# Side-chain substitutions in a minibinder for a Pseudanabaena monooxygenase

The target is an antibiotic biosynthesis monooxygenase from Pseudanabaena sp. PCC 7367, and the starting design is a 63-residue minibinder with two helices. All structures and binding effects here are computed predictions, not experimental findings.

Target sequence: MMTDLRYYAFATISVKPEFFADAKQAILAILPQTLAEEGCEMFTLHTDYDGVDYDEAEPILYLYEIFADEAAFNFHHAQAYTKQVFEKYKTWLAGEVIIKRLKRLPPEI

Starting design: SNEIVEELSKIIEGIRKIMSPLAAIHPDLGPEGRAVVKEILKPLQSIVNRLEEIQAEIEEEQQ

In silico complex, binder last:
């Protein structure tokens, strides 16, 4: 039986409406460096299917992330470019970033 | 030496302009394609890091 060491993460990022574009761009700007990390296997940014209504909502960014293991996840969060995003987020977010580690449910053969 | 730092910055920018569209298509690829993108991005980022180290050394010498 093969043990899956991957770290699957789902991040929920609630953003103050006036800073949504800035928050989105800050993550996109570190995408190349993040994907260049040895242990980063997936790093994809999303928002609500119906889009963002700046007049009504707490706009939300979602990240789906896959790292080779927990050490790779920690490596990503230790990088200067990642820390700089979190520093900017102190001003832009409506709440704290929520990161949930997920377990992959393998497909039936 | 300011000229050297400026030229290095232009090279770094050029490399980042290659890296950005590769990173953007990564999630649209299958597992093999995603691995290839990462195998291209890794050395490019390593080159950027080394160029930034050279810039830092030049600026330190200019103190």
């Amino acid at each position: 039986m093969m043990t899956d060491l991957r770290y699957y993460a789902f991040a929920t990022i609630s953003v103050k409406p006036e800073f949504f574009a800035d928050a989105k761009q800050a993550i996109l700007a570190i995408l190349p460096q993040t994907l260049a990390e040895e242990g980063c296997e997936m790093f994809t940014l999303h928002t609500d299917y119906d889009g963002v209504d700046y007049d009504e909502a707490e706009p939300i960014l979602y990240l789906y992330e896959i790292f080779a293991d927990e050490a790779a996840f920690n490596f990503h969060h230790a990088q200067a470019y990642t820390k700089q995003v979190f520093e900017k987020y102190k001003t832009w977010l409506a709440g704290e970033v929520i990161i949930k580690r997920l377990k992959r449910l393998p497909p039936e053969i | 030496s300011n000229e050297i730092v400026e030229e290095l910055s232009k090279i770094i920018e050029g490399i980042r302009k290659i890296m950005s569209p590769l990173a953007a298509i990564h999630p649209d690829l299958g597992p093999e394609g995603r691995a290839v993108v990462k195998e291209i991005l890794k050395p490019l980022q390593s080159i950027v890091n080394r160029l930034e180290e050279i810039q830092a050394e030049i600026e330190e010498e200019q103190q």

On the binder's first helix, M19 and A23 rest against target P32, with A23 also reaching L31. Binder H26 lies against target L35 and M42, and binder P27 against target T44. On the second helix, R34 meets target M42, K38 hydrogen-bonds to the target backbone, and L41 covers target L35 and A36. Binder K42 forms a salt bridge with target E38, and binder Q45 touches target Q33 and A36.

Each round makes substitutions in the working design, the best binder so far, and is judged against it.

Round 1. Does R16→L + H26→R + K38→Q render the binder less effective at binding the target? Prediction: Yes, far less effective, and the model cannot place it reliably. Binder K38 normally bonds to the backbone of target L35, E37 and C40, which a shorter, uncharged glutamine may not manage. The H26 ring also leaves target L35 and M42, so blame cannot be assigned.

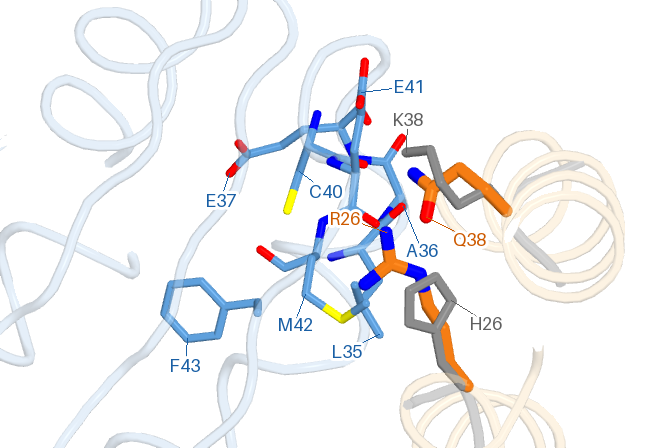
K38→Q and H26→R, overlaid on the earlier pose near target L35, E37, C40 and M42, with old side chains gray, new ones orange and target residues blue. In every panel, a dashed line is a polar contact in that particular model; the text counts only contacts that most of the models share.

Round 2. Does A23→W + P27→T reduce the binder's affinity for the target? Prediction: Yes, affinity seems to fall sharply, and no dependable complex emerges. Binder A23 sits against target L31 and P32, where tryptophan probably lacks room. Replacing the proline beside target T44 may also contribute.

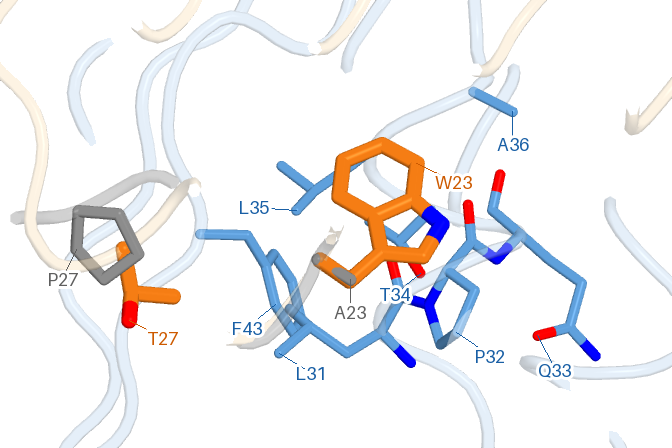
A23→W and P27→T, overlaid on the earlier pose near target L31, P32 and L35.

Round 3. If the binder carried I4→E + S20→A + H26→Y, would its binding get stronger? Prediction: Yes, it would get stronger. Binder Y26 keeps histidine's contacts with target L35 and M42, and adds contact with target E41 and a hydrogen bond to its backbone. Binder position 4 stays off the interface and position 20 still only grazes target P32, so tyrosine's longer reach is the likeliest explanation. All three substitutions enter the working design.

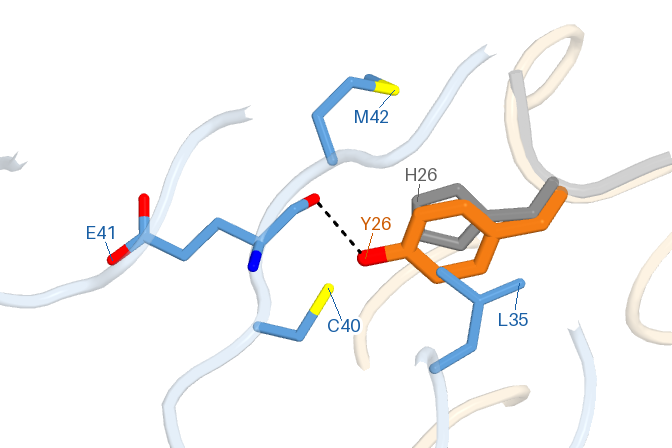
H26→Y beside target L35, C40, E41 and M42.

Round 4. Is Y26→S + K42→R a favourable change for binding? Prediction: No, strongly unfavourable, leaving the binder's position uncertain. Serine is probably too short to cover target L35 or reach the E41 backbone as tyrosine does. Arginine keeps the positive charge facing target E38, but its own effect cannot be separated.

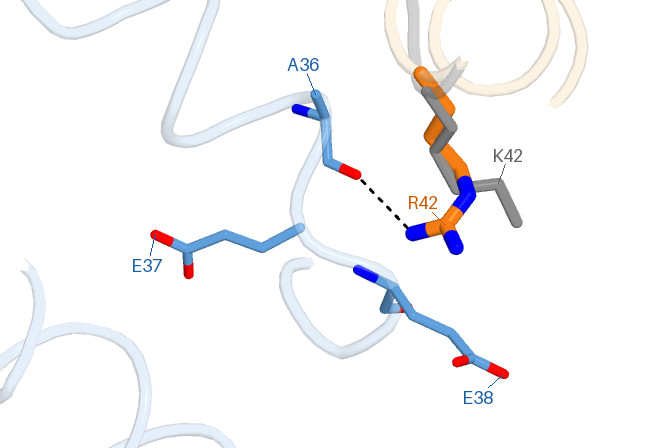
K42→R beside target A36, E37 and E38.

Round 5. Does Y26→W + R34→L + L41→M strengthen the binder's hold on the target? Prediction: No, binding gets much weaker, with no trustworthy pose. The three original residues together cover target L35, A36 and M42. Their replacements are all hydrophobic, which suggests that shape matters here as well as greasiness. Tryptophan also lacks tyrosine's hydroxyl.

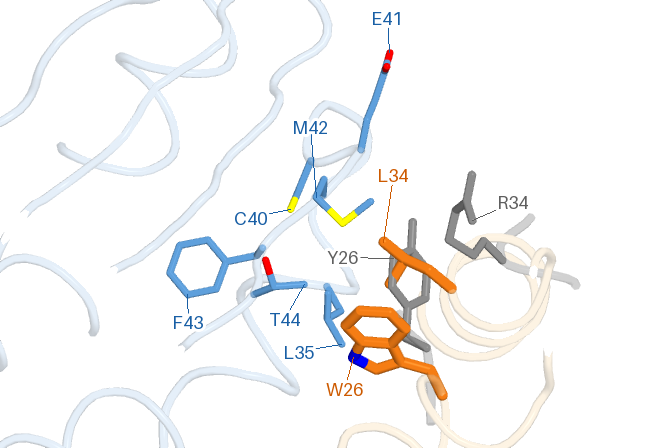
Y26→W and R34→L near target L35, E41, M42 and T44.

Round 6. Is A20→G + L41→D + K42→Q a help, a hindrance, or neither for binding? Prediction: A major hindrance, and the model finds no settled arrangement. Aspartate puts a charge where leucine covers nonpolar target L35 and A36, which is probably costly. Glutamine gives up the salt bridge to target E38, and glycine may loosen the binder's first helix.

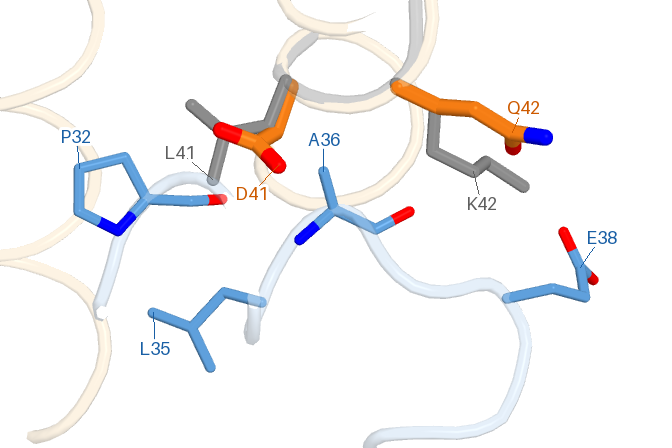
L41→D and K42→Q, overlaid on the earlier pose near target L35, A36 and E38.

Round 7. Does A20→F + Y26→R + K42→W make the binder less effective? Prediction: Yes, much less effective, and it no longer docks convincingly. As in round 1, a flexible, charged arginine replaces the ring beside target L35. Phenylalanine may also crowd target P32, and tryptophan cannot form a salt bridge with target E38.

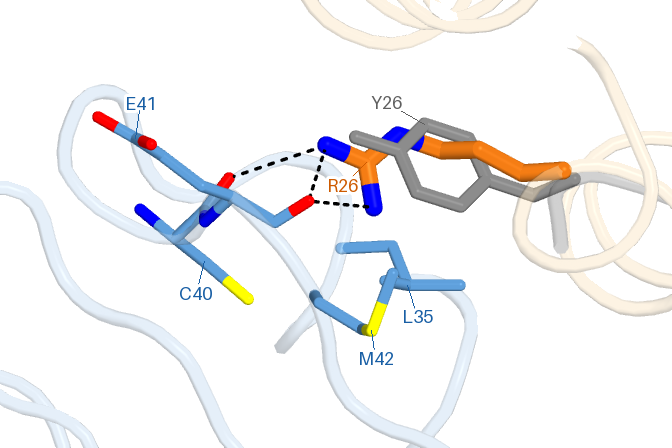
Y26→R beside target L35, C40, E41 and M42.

Round 8. Does L41→W + Q45→H reduce affinity for the target? Prediction: Yes, affinity seems to drop steeply, and the placement becomes unreliable. Binder L41 and Q45 both lie against the target helix around A36. A bulky tryptophan could hold the helices apart, though histidine may also fit poorly beside target Q33.

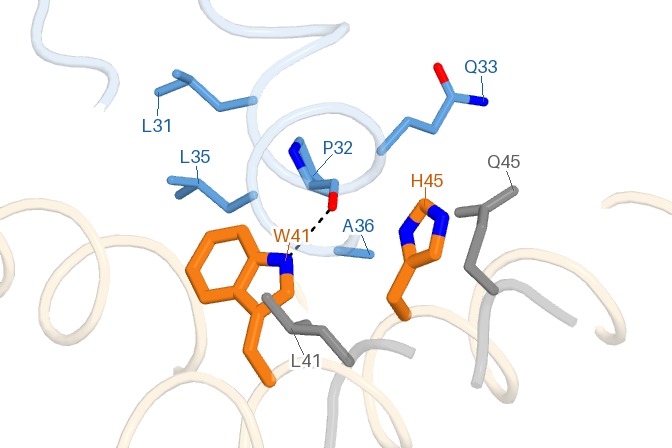
L41→W and Q45→H beside target Q33, L35 and A36.

Round 9. With Y26→T + R50→G, would binding get stronger? Prediction: No, it would weaken greatly, with no well-defined complex. Threonine, like serine, probably cannot span the distance to target L35 and E41. Binder R50 makes no lasting target contact, but a glycine there could destabilize the second helix.

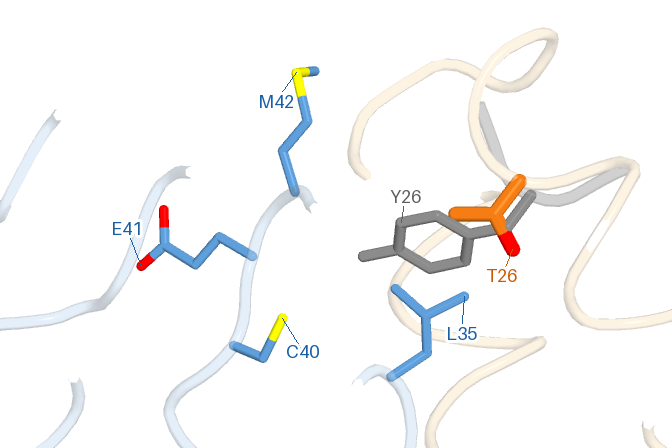
Y26→T beside target L35, C40, E41 and M42.

Round 10. Is A23→E + L41→V favourable for binding? Prediction: No, unfavourable, although the binder still docks. Binder E23 keeps target L31 and P32 and adds L35, bringing a charge to a nonpolar patch. The shorter V41 loses target L35 and A36 and touches P32 instead. Binder R34 gains a hydrogen bond to the target E41 backbone, but K42 loses its salt bridge and Q45 leaves target A36, suggesting that the second helix shifts.

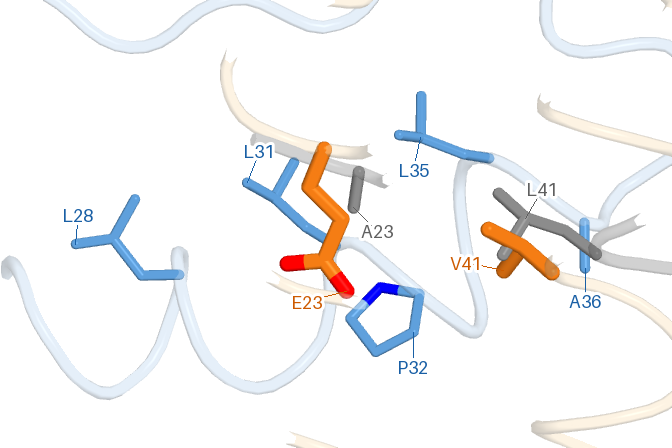
A23→E and L41→V beside target L31, P32, L35 and A36.

Round 11. Does Y26→E + P27→E strengthen the binder's grip? Prediction: No, binding gets far weaker, and the pose is left in doubt. Two rings that rest on target L35, M42 and T44 give way to acids. Lost nonpolar contact and repulsion from target E41 are both plausible causes.

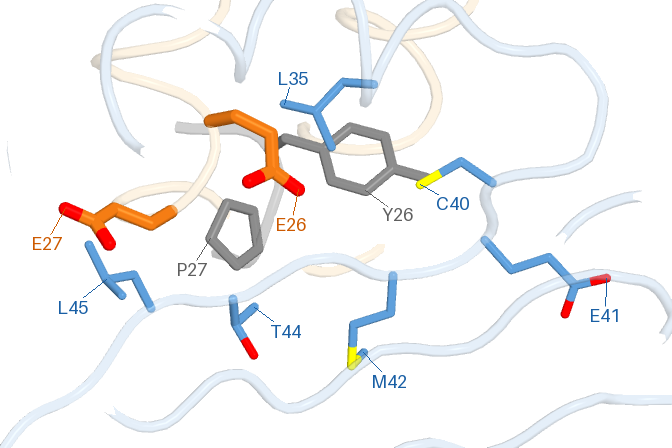
Y26→E and P27→E near target L35, E41, M42 and T44.

Round 12. Is L41→S + K42→A a help, a hindrance, or neither? Prediction: A large hindrance, with no credible docking. Both side chains shrink, probably leaving target L35 and A36 poorly covered and removing the charge paired with target E38.

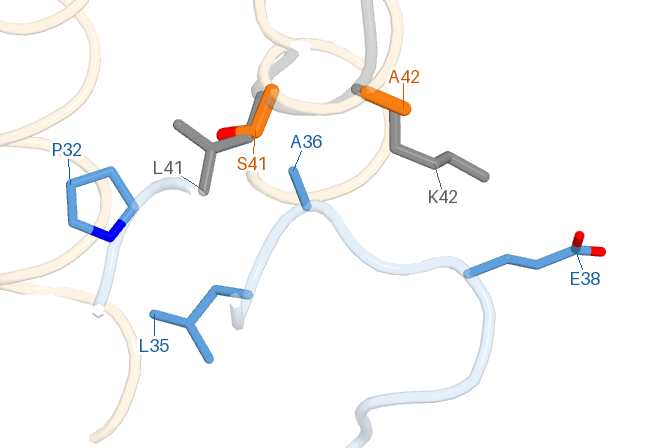
L41→S and K42→A beside target L35, A36 and E38.

Round 13. Does R16→L + V36→R render the binder less effective? Prediction: No, more effective. Binder L16 settles against target Q33, which arginine only brushes, and binder Q45 gains a hydrogen bond to that same glutamine. Binder position 36 stays off the interface, so a better fit around Q33 is the likely reason. This also suggests that L16 is not the culprit in round 1. Both substitutions are kept.

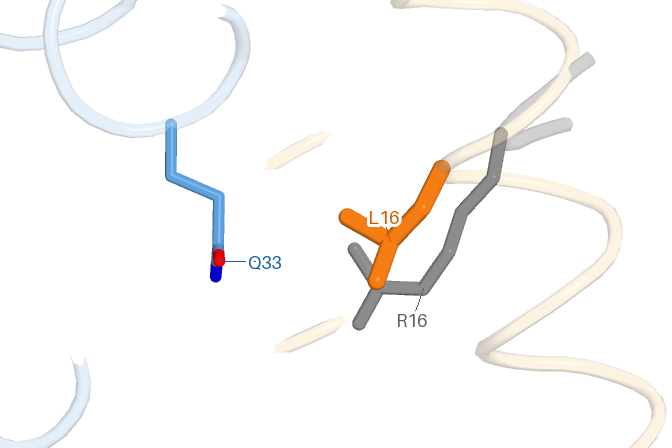
R16→L beside target Q33.

Round 14. Does R34→D + K38→E + Q45→T reduce affinity? Prediction: Yes, affinity seems to decrease greatly, and the model cannot seat the binder with confidence. Glutamate cannot donate the hydrogen bonds that binder K38 gives the target backbone, and both new acids may be repelled by target E37, E38 and E41. The original contacts of binder R34 with target M42, and of Q45 with target Q33 and A36, are also at risk.

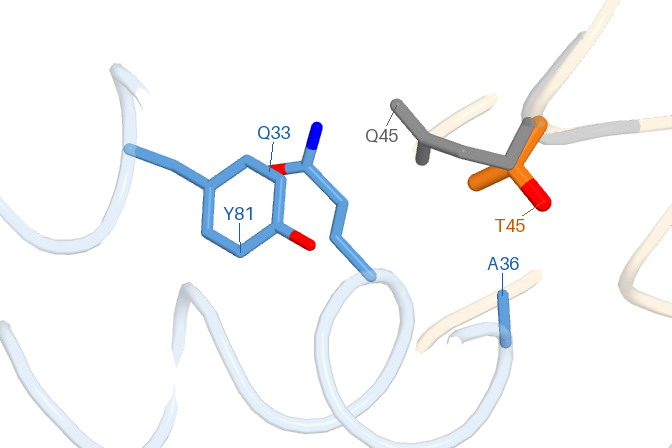
Q45→T, overlaid on the earlier pose near target Q33, A36 and Y81.

Round 15. If the binder carried Y26→F + K42→W + Q45→N, would binding get stronger? Prediction: No, it would weaken, though the pose survives. Binder F26 still covers target L35 and M42 but, lacking a hydroxyl, loses the E41 contact and hydrogen bond. Binder W42 only skims target A36 and E38, with no salt bridge. Binder N45 keeps the hydrogen bond to target Q33 but no longer lies snugly against it. Any of these losses could matter.

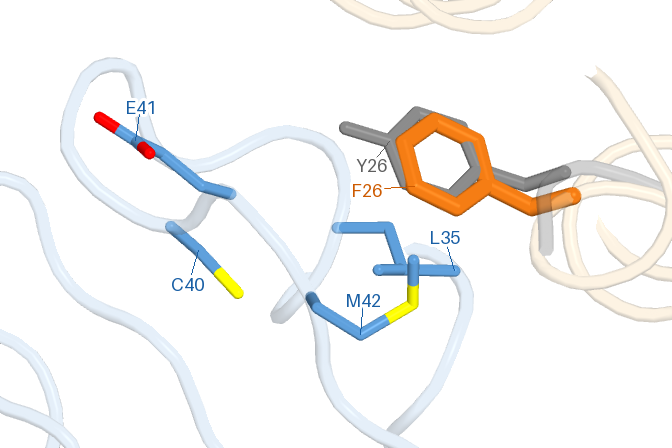
Y26→F beside target L35, C40, E41 and M42.

Round 16. Is M19→F + Y26→R a favourable change? Prediction: No, highly unfavourable, with no reliable pose. Arginine again displaces the ring beside target L35, and a rigid phenylalanine may fit target P32 less well than flexible methionine. The recurrence casts suspicion on R26, although it never appears alone.

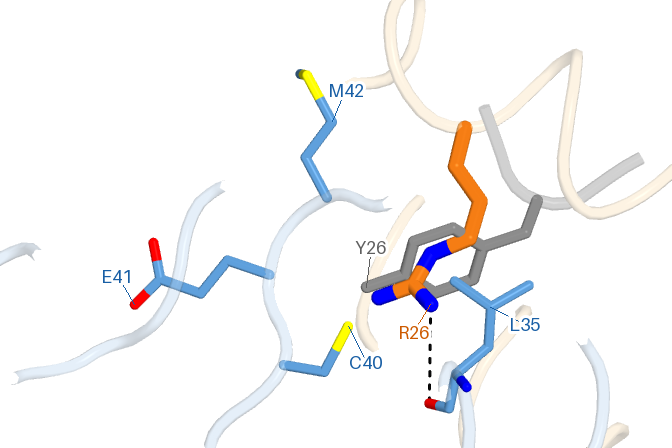
Y26→R near target L35, E41 and M42.

Round 17. Does P27→H + V48→I strengthen the binder's hold? Prediction: Yes, it strengthens binding. Where proline touches only target T44, binder H27 also lies against L35, M42 and F43 and hydrogen-bonds to the F43 backbone. This apparently outweighs binder Y26 leaving target M42 and binder K42 leaving target A36. Binder position 48 still just grazes target Q33, so histidine is the likelier contributor. Both substitutions carry forward.

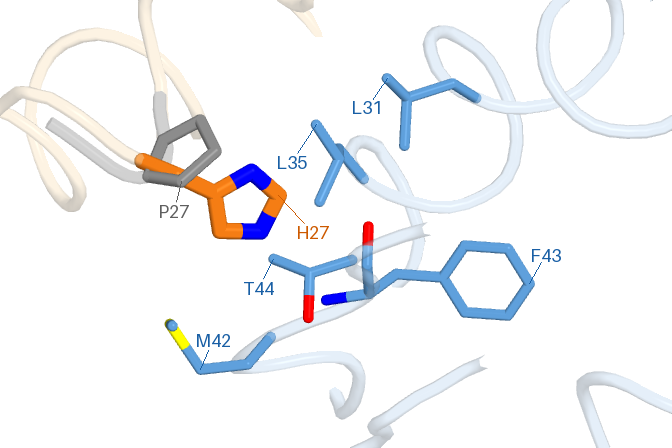
P27→H beside target L35, M42, F43 and T44.

Round 18. Is K42→M + Q45→Y + E61→A a help, a hindrance, or neither? Prediction: A help. Binder Y45 keeps contact with target Q33 and A36, extends to E37 and Y81, and trades the hydrogen bond to Q33 for one to Y81. Binder M42 rests against target E38 without a salt bridge, and position 61 stays off the interface. The broader reach of tyrosine plausibly explains the gain, and all three substitutions are kept.

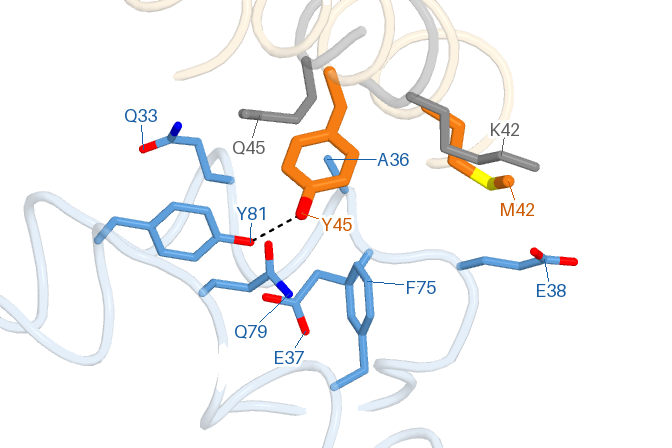
Q45→Y and K42→M beside target Q33, A36, E37, E38 and Y81.

The best design overall is the one from round 18, which combines the substitutions of rounds 3, 13, 17 and 18. It has a confidently modelled interface and is predicted to bind far better than the starting design.

Final design: SNEEVEELSKIIEGILKIMAPLAAIYHDLGPEGRARVKEILMPLYSIINRLEEIQAEIEEAQQ

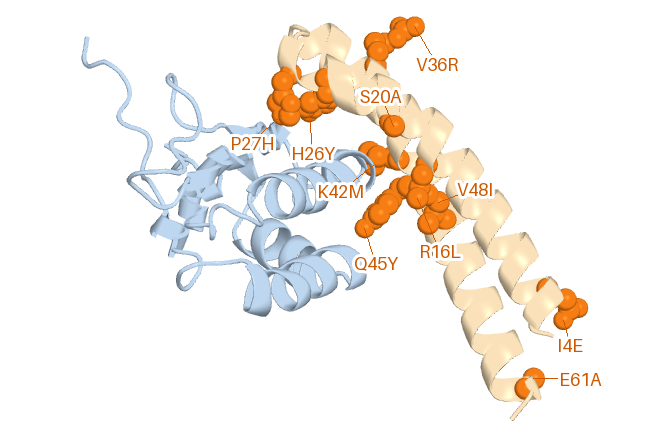
The final complex, with the target pale blue, the binder pale orange and side chains that differ from the start shown as orange spheres.

For this target, the predictions favor a binder that covers the nonpolar surface of L31, P32, L35, A36 and M42 while hydrogen-bonding to the nearby backbone. On the binder, that means a small alanine at 23, methionine at 19 and leucine at 41, with leucine at 16 against target Q33. Rings that can hydrogen-bond suit three binder positions: tyrosine at 26 for the target E41 backbone, histidine at 27 for the F43 backbone, and tyrosine at 45 for Y81. Binder K38 is worth keeping for its backbone bonds, as is R34 against target M42. The salt bridge from binder position 42 appears dispensable, since methionine serves there in the final design.

The predictions disfavor small, charged or oversized residues at binder position 26, bulk or charge at 23, any of the tested replacements for L41, and acids at 27, 34 and 38. Because substitutions always come in groups, these single-position preferences remain inferences.